Scientist: What surface does this minibinder cover on its target, a YdhG-like domain-containing protein?

The target sequence is: MGTVDDYLQGLDAADRAAIARVYEIAREVVPEAEQGLGYGMPALVHRGKPLISVKRTQKHIGVYPFSPEAVSAVADAVGRVPATGLDKGTVRFQPEHPLPADVVRALVTARRSQIEG

The starting binder, 68 residues long, is: SGNIVDPPGMSIERQIAILEKREVALLKELAILEPKAKTSPAARKFIKEIKKELDDLEDRLDKLRDQV

The predicted pose of the binder on its target:
Amino acid sequence: MGTVDDYLQGLDAADRAAIARVYEIAREVVPEAEQGLGYGMPALVHRGKPLISVKRTQKHIGVYPFSPEAVSAVADAVGRVPATGLDKGTVRFQPEHPLPADVVRALVTARRSQIEG
Amino acid sequence: SGNIVDPPGMSIERQIAILEKREVALLKELAILEPKAKTSPAARKFIKEIKKELDDLEDRLDKLRDQV
Repeated sequence: MGTVDDYLQGLDAADRAAIARVYEIAREVVPEAEQGLGYGMPALVHRGKPLISVKRTQKHIGVYPFSPEAVSAVADAVGRVPATGLDKGTVRFQPEHPLPADVVRALVTARRSQIEG
Repeated sequence: SGNIVDPPGMSIERQIAILEKREVALLKELAILEPKAKTSPAARKFIKEIKKELDDLEDRLDKLRDQV
């Protein structure tokens, strides 16, 4: 039933834990978010718009808030986390150096505000 | 509707889906080949080629996902 839950089941333990943690924090910020798709990727959805997707890639875990503005809002804080990186629409991290919870909350809050207008 | 209609470009979603499907296929091929690497020069060559394709594919996926 849940796209995110199905995605998590296919991951090894370290990636599953790291990715599930980001989604758990996101649900704390937006308790009414539902599982769905954003551009075909498993994602949390809020008010019919994609809120956040988190995926394991070959080289890193990618966090996709569907908003370059949301990424920009956390750029300084992400820059202080070891082994992390940014692109215009992506926050990259490794399971060994998780994003601080307040960084994840800020990212999700910025995207939520954009969705809600 | 009788106007010339440019075909729609392939959506970011479809492009991601195609590359993800290719990625799954390549990873399955690696899983078959890796146990043979010690004893098969042909397997070692294919593994190297697949890893090069996966690296290129992942760069393309990173760029696409960055646009969502």

Colleague: Its two helices lie across strands and loops. The target offers a largely nonpolar patch at Tyr39, Met41, Tyr64 and Phe66, a polar, positively charged stretch from Lys55 to His60, and a loop from Asp87 to Thr90. All the structures and binding effects here are computed, not measured.

Scientist: The first trial is E13Y. The binder's Glu13, in the first helix, rests against the target's Tyr39 and Gly40. What happens?

Colleague: Predicted affinity is much lower. Tyrosine touches the same residues, so the contacts don't explain the drop. The starting design remains the template, meaning the best design so far, on which each trial is built and judged.

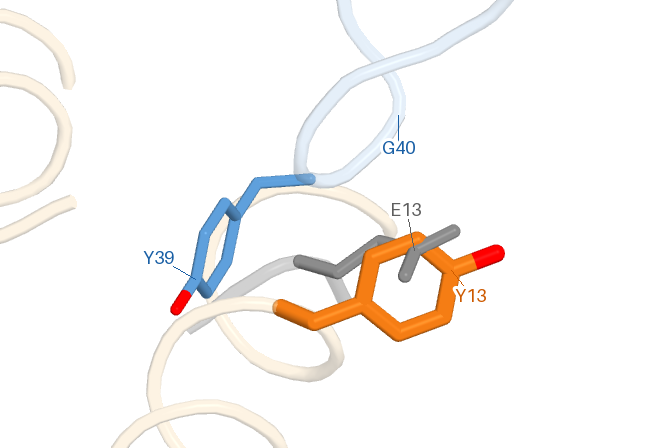
E13Y beside target Tyr39 and Gly40, with the old side chain gray, the new one orange and target residues blue. Each close-up shows one of several predicted models, with close polar atoms joined by dashes; the text follows the consensus of the predictions, so the two can differ.

Scientist: And L27I+E58M+D62L? The binder's Leu27 grazes target Gln58, Glu58 lies against that glutamine and hydrogen-bonds to its backbone, and Asp62 brushes target Thr57 and His60.

Colleague: That is expected to be a far weaker binder, and it cannot be placed reliably on the target. Removing two acids beside a positive surface may hurt, but this trial cannot separate the mutations.

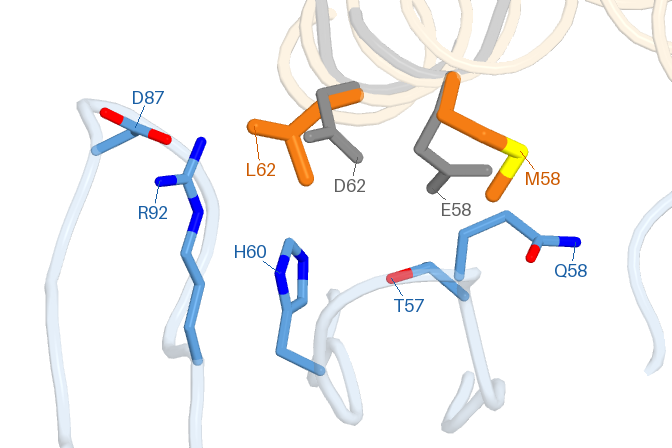
E58M+D62L overlaid on the template's pose, with target Thr57, Gln58, His60, Asp87 and Arg92.

Scientist: What about E23M? The binder's Glu23 only skims target Gln58.

Colleague: It is predicted to destabilize the complex greatly, leaving no dependable pose. So faint a contact doesn't explain that, though the lost negative charge might matter.

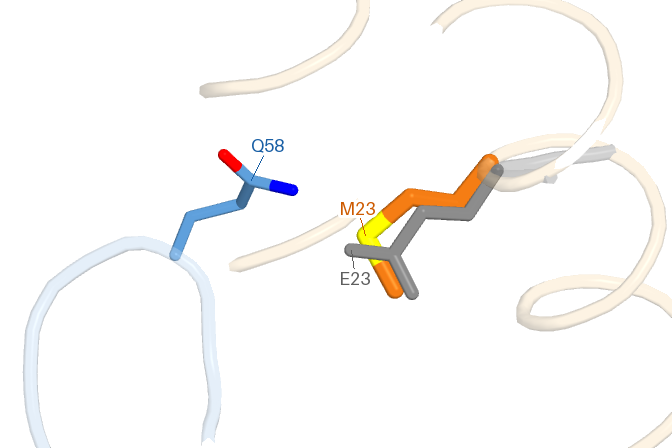
E23M overlaid on the template's pose, near target Gln58.

Scientist: In the second helix, the binder's Asp66 hydrogen-bonds to the backbone of target Lys88, Gly89 and Thr90, and to the Thr90 side chain. It also sits near the target's like-charged Asp87. How does D66K fare?

Colleague: Predicted affinity is far lower, and the binding geometry is uncertain. Lysine removes the like-charge pairing, but probably cannot replace the hydrogen bonds that aspartate makes with the loop.

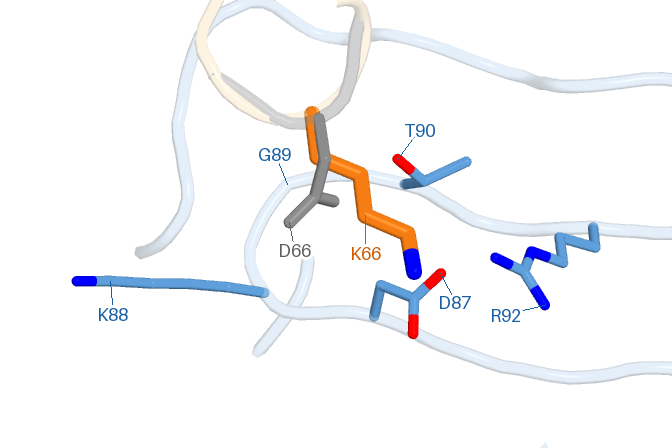
D66K overlaid on the template's pose, with target Asp87 through Thr90 and Arg92.

Scientist: And D66E, at the same loop-bound aspartate?

Colleague: This too is expected to be a much weaker binder. Glutamate leans on target Lys88 without the hydrogen bonds, and the binder shifts. Its Glu23 gains a salt bridge to target Lys55, while its Arg65 loses packing against Met41 and Lys55. Keeping the charge is apparently not enough when the side chain is longer.

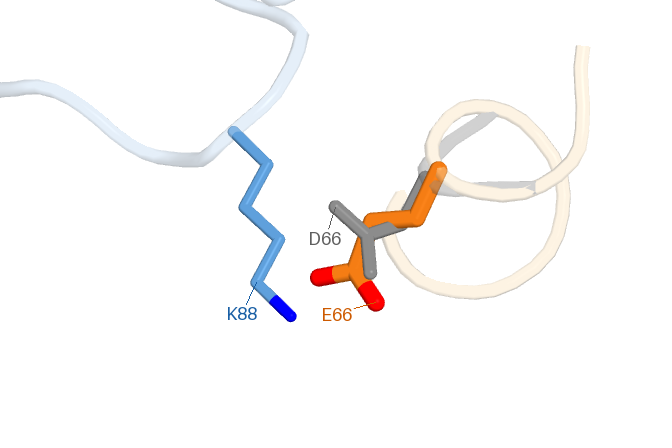
D66E beside target Lys88, with the old binder overlaid on the new pose.

Scientist: The binder's terminal Val68 nestles against target Tyr39, Met41 and Phe66. What does V68I do?

Colleague: It is predicted to destabilize the complex. Isoleucine keeps Tyr39 and Phe66 but loses Met41, suggesting that the larger side chain fits this patch less well.

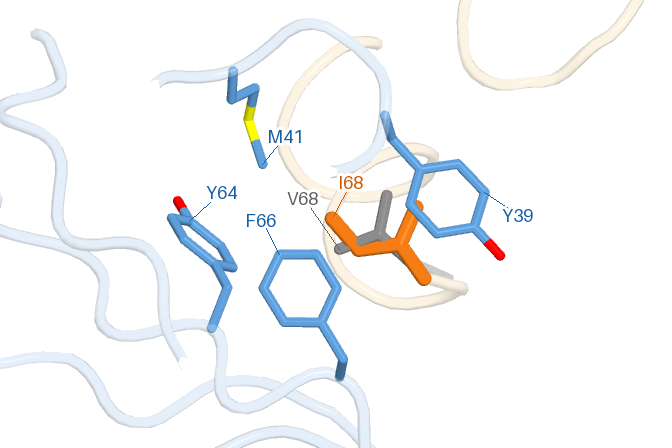
V68I among target Tyr39, Met41, Tyr64 and Phe66.

Scientist: What if D66L replaces the aspartate bonded to the target's loop?

Colleague: Predicted affinity is much lower, and no reliable pose emerges. Leucine branches like aspartate, but presumably puts bulk against the loop's backbone with no hydrogen bonds in return.

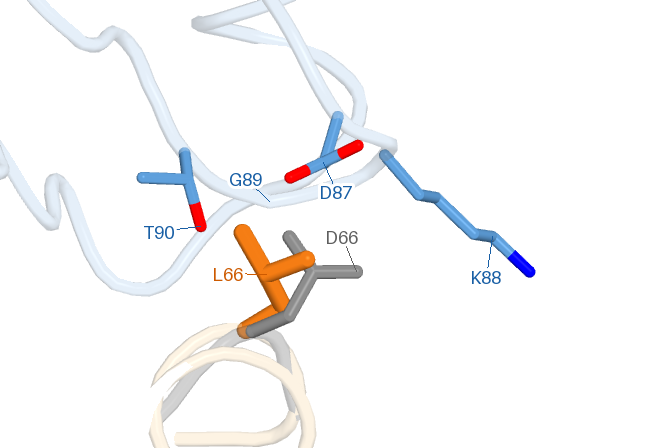
D66L overlaid on the template's pose, with target Asp87 through Thr90.

Scientist: How about D62S, where the binder's aspartate lightly touches target Thr57 and His60?

Colleague: A far weaker binder is expected, again with no trustworthy placement. Those light contacts don't account for it, though the acid may be attracted to the target's nearby Arg92.

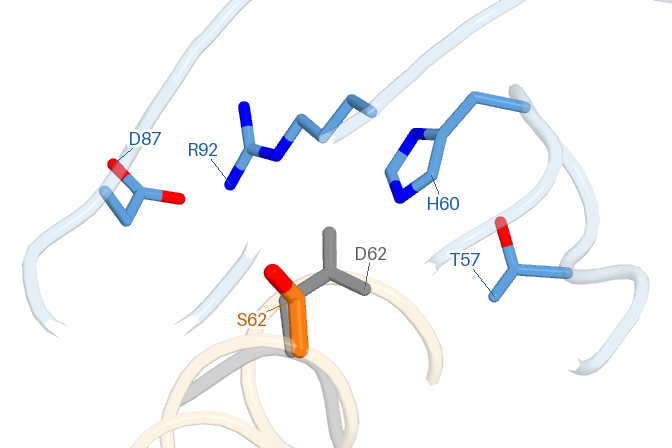
D62S overlaid on the template's pose, with target Thr57, His60, Asp87 and Arg92.

Scientist: The binder's Glu20, in the first helix, forms a salt bridge with target Lys55. What comes of E20Y?

Colleague: Predicted affinity is higher, and this becomes the template. Tyrosine lies against target Gly40, Met41, Pro42 and Lys55. The pose shifts, bringing binder Ile16 onto target Tyr39 and binder Leu54 onto target Gln58, while some packing by binder Glu13, Arg65 and Asp66 is lost. Binder Glu23 takes over the salt bridge. The ring probably helps by covering nonpolar surface while the lysine still has a partner.

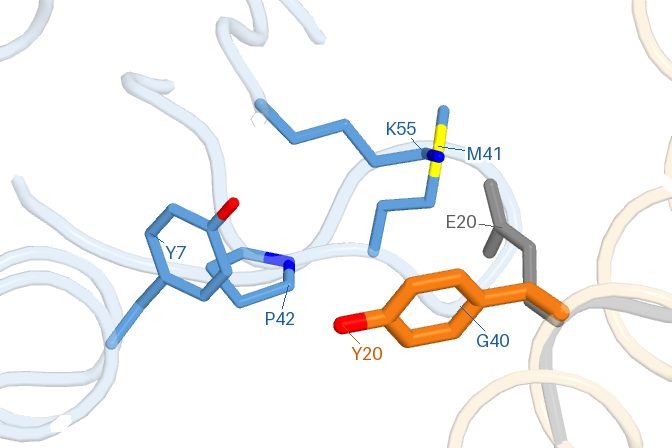
E20Y with target Gly40, Met41, Pro42 and Lys55, the old binder overlaid on the new pose.

Scientist: The binder's Arg65 now touches target Met41, packs and hydrogen-bonds with Tyr64, and sits near Lys55. What about R65F?

Colleague: It is predicted to stabilize the complex, so it is carried forward. Phenylalanine keeps target Met41 and Tyr64 and adds Phe66. Nonpolar packing and relief from repulsion with Lys55 likely outweigh the lost hydrogen bond.

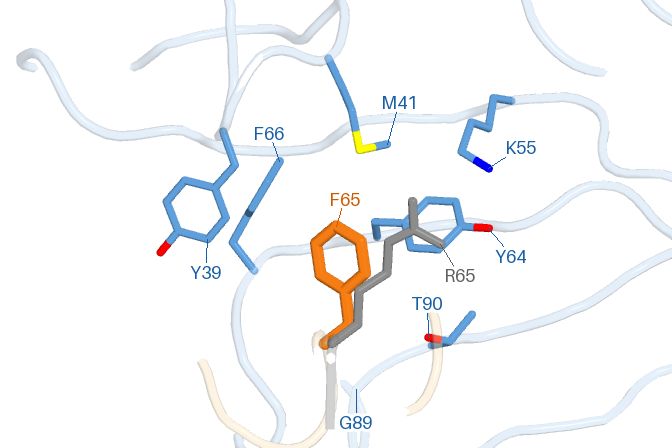
R65F among target Met41, Lys55, Tyr64 and Phe66.

Scientist: Next is A17P+D62E+F65Y. Binder Ala17 grazes target Tyr39 and Gly40, binder Asp62 now touches target Thr90 and pairs with Arg92, and Phe65 sits in the nonpolar patch.

Colleague: Predicted affinity is about the same, so the template stays. Proline touches target Tyr39, glutamate keeps the Arg92 bridge and hydrogen-bonds to His60 and Tyr64, and tyrosine trades Phe66 packing for a hydrogen bond to Lys55. Gains and costs may cancel, or each mutation may matter little.

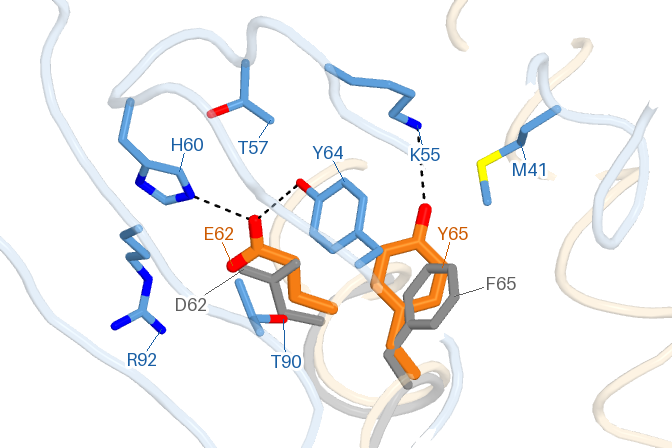
D62E+F65Y with target Met41, Lys55, His60, Tyr64 and Arg92.

Scientist: And D6F+L61I+F65M? The binder's Asp6, in a loop, has no lasting target contact, its Leu61 brushes target Lys55, and its Phe65 meets target Met41, Tyr64 and Phe66.

Colleague: This is expected to be a stronger binder, and all three enter the template. Phe6 still has no steady contact, Ile61 grazes target Met41 and Lys55, and Met65 keeps the ring's partners. Binder Asp62 gains packing against target Tyr64. Flexible methionine might settle in better, but no single mutation can be credited.

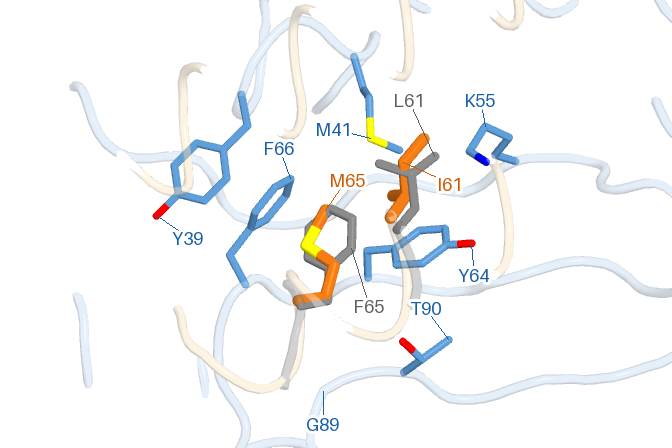
L61I+F65M with target Met41, Lys55, Tyr64 and Phe66.

Scientist: What does E13L do, with the binder's Glu13 resting on target Tyr39?

Colleague: Predicted affinity hardly moves, and the template is kept. Leucine also rests on Tyr39, so that contact seems not to need a charge.

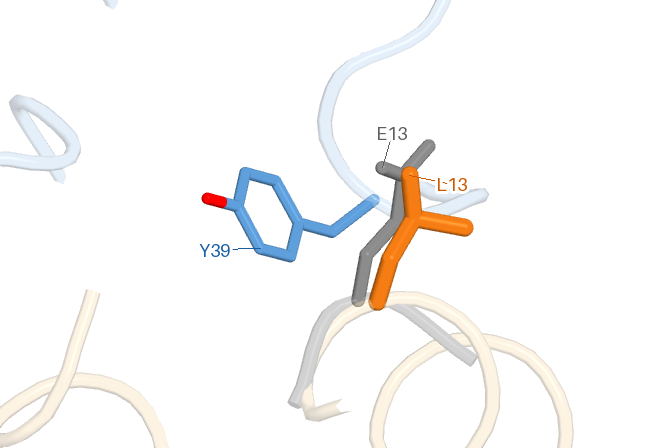
E13L beside target Tyr39.

Scientist: The binder's Glu58 touches target Thr57 and hydrogen-bonds to the Gln58 backbone. How does E58D compare?

Colleague: It is expected to bind about as well, and is not adopted. Aspartate keeps both contacts and adds a salt bridge to target Lys55, while binder Asp55 gains one to target Lys59. Such bridges may barely repay the cost of displacing water.

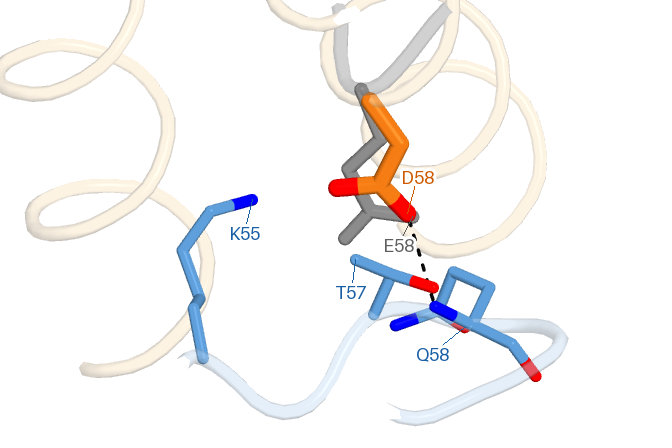
E58D with target Lys55, Thr57 and Gln58.

Scientist: And A17L? The binder's Ala17 shares a backbone-to-backbone hydrogen bond with target Tyr39.

Colleague: The complex is predicted to be about as stable, so alanine stays. Leucine packs against Tyr39, as does binder Met65 now, but the new packing seems to offer no net advantage.

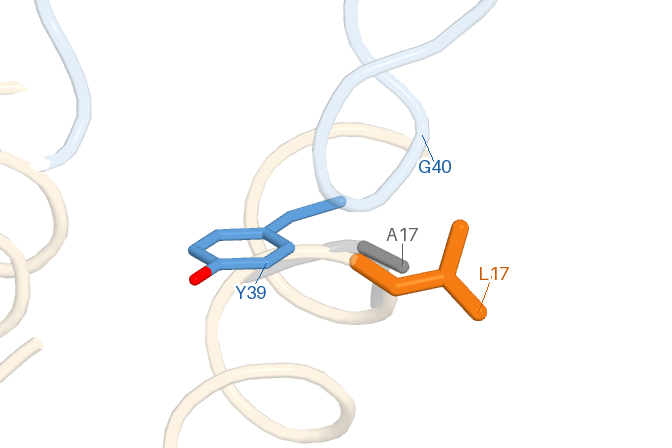
A17L beside target Tyr39 and Gly40.

Scientist: What about D66G? In this template, Asp66 leans on target Lys88 and hydrogen-bonds to the Lys88 and Gly89 backbone, still near Asp87.

Colleague: Predicted affinity is essentially unchanged, and the template stands. Glycine only skims target Pro68, Lys88 and Gly89, while binder Met65 gains contact with target Tyr39 and Gly89. Perhaps the loop tolerates a missing side chain better than an ill-fitting one. Lysine, glutamate and leucine were tried on the starting design, though, so this template may simply depend less on the aspartate.

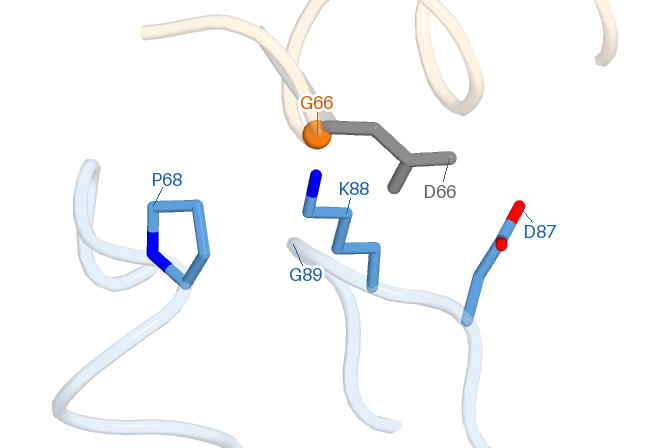
D66G with target Pro68, Asp87, Lys88 and Gly89.

Scientist: How does A17V fare, at the alanine whose backbone bonds to target Tyr39?

Colleague: Neither a stronger nor a weaker binder is expected, so it is not kept. Valine touches Tyr39 as leucine and proline do, suggesting a tolerant position.

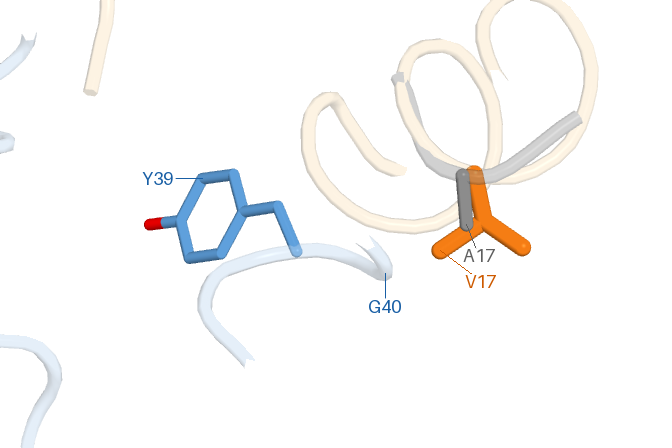
A17V beside target Tyr39 and Gly40.

Scientist: And L27N, where the binder's leucine just reaches target Gln58?

Colleague: Predicted affinity stays level, leaving the template in place. Asparagine makes the same glancing contact, so this position probably contributes little.

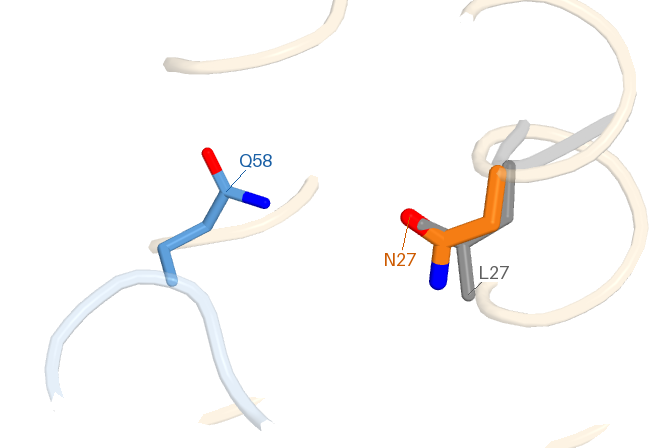
L27N near target Gln58.

Scientist: What about E13D+L27E+L54F? Binder Glu13 lies on target Tyr39, while binder Leu27 grazes target Gln58 and Leu54 presses against it.

Colleague: Together they are predicted to destabilize the complex. Asp13 and Phe54 keep their predecessors' partners, Glu27 has no steady contact, and binder Glu58 gains packing on target Gln58. These contacts neither explain the loss nor single out a mutation.

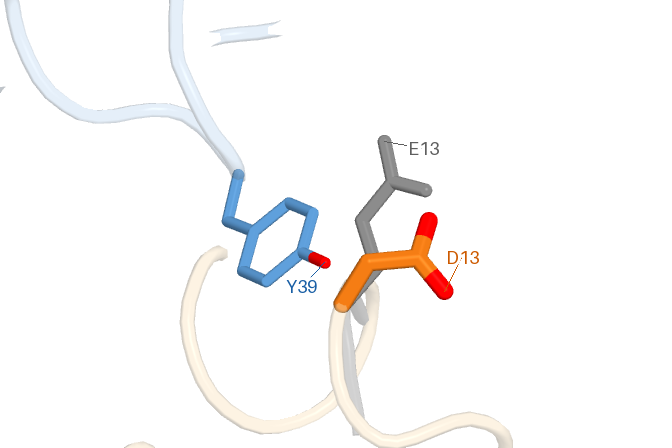
E13D beside target Tyr39.

Scientist: Which design ranks highest overall?

Colleague: The one carrying D6F+E20Y+L61I+R65M relative to the start. It is expected to be a much stronger binder than the starting design, and its interface is modelled with confidence.

Its sequence is: SGNIVFPPGMSIERQIAILYKREVALLKELAILEPKAKTSPAARKFIKEIKKELDDLEDRIDKLMDQV

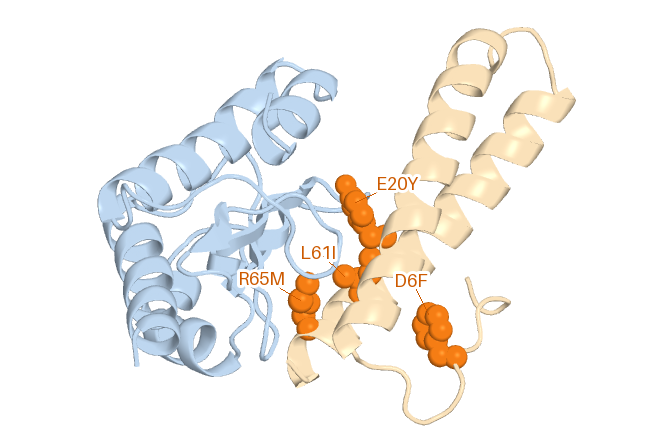
The final complex, with the target pale blue, the binder pale orange and side chains that differ from the start as orange spheres.

Scientist: So what does this target want from a binder?

Colleague: The predictions favor covering the surface around target Met41 with a tyrosine at binder position 20 and a nonpolar residue, methionine or phenylalanine, at 65. Binder Ile16 and Val68 extend that cover to target Tyr39, with valine preferred to isoleucine at 68.

Around this patch they favor acids: binder Glu23 facing target Lys55, Asp62 facing target Arg92 and Tyr64, and glutamate or aspartate at 58 against the target's Gln58 backbone. Binder position 66 suits aspartate, with glycine tolerated in the improved template. There, positions 17 and 27 also accept substitutions, and 13 accepts leucine.

Judging from the starting design, the things to avoid are tyrosine at 13, removing the acids at 23 or 62, and side chains larger than aspartate at 66. The predictions also disfavor arginine at 65, beside the target's Lys55.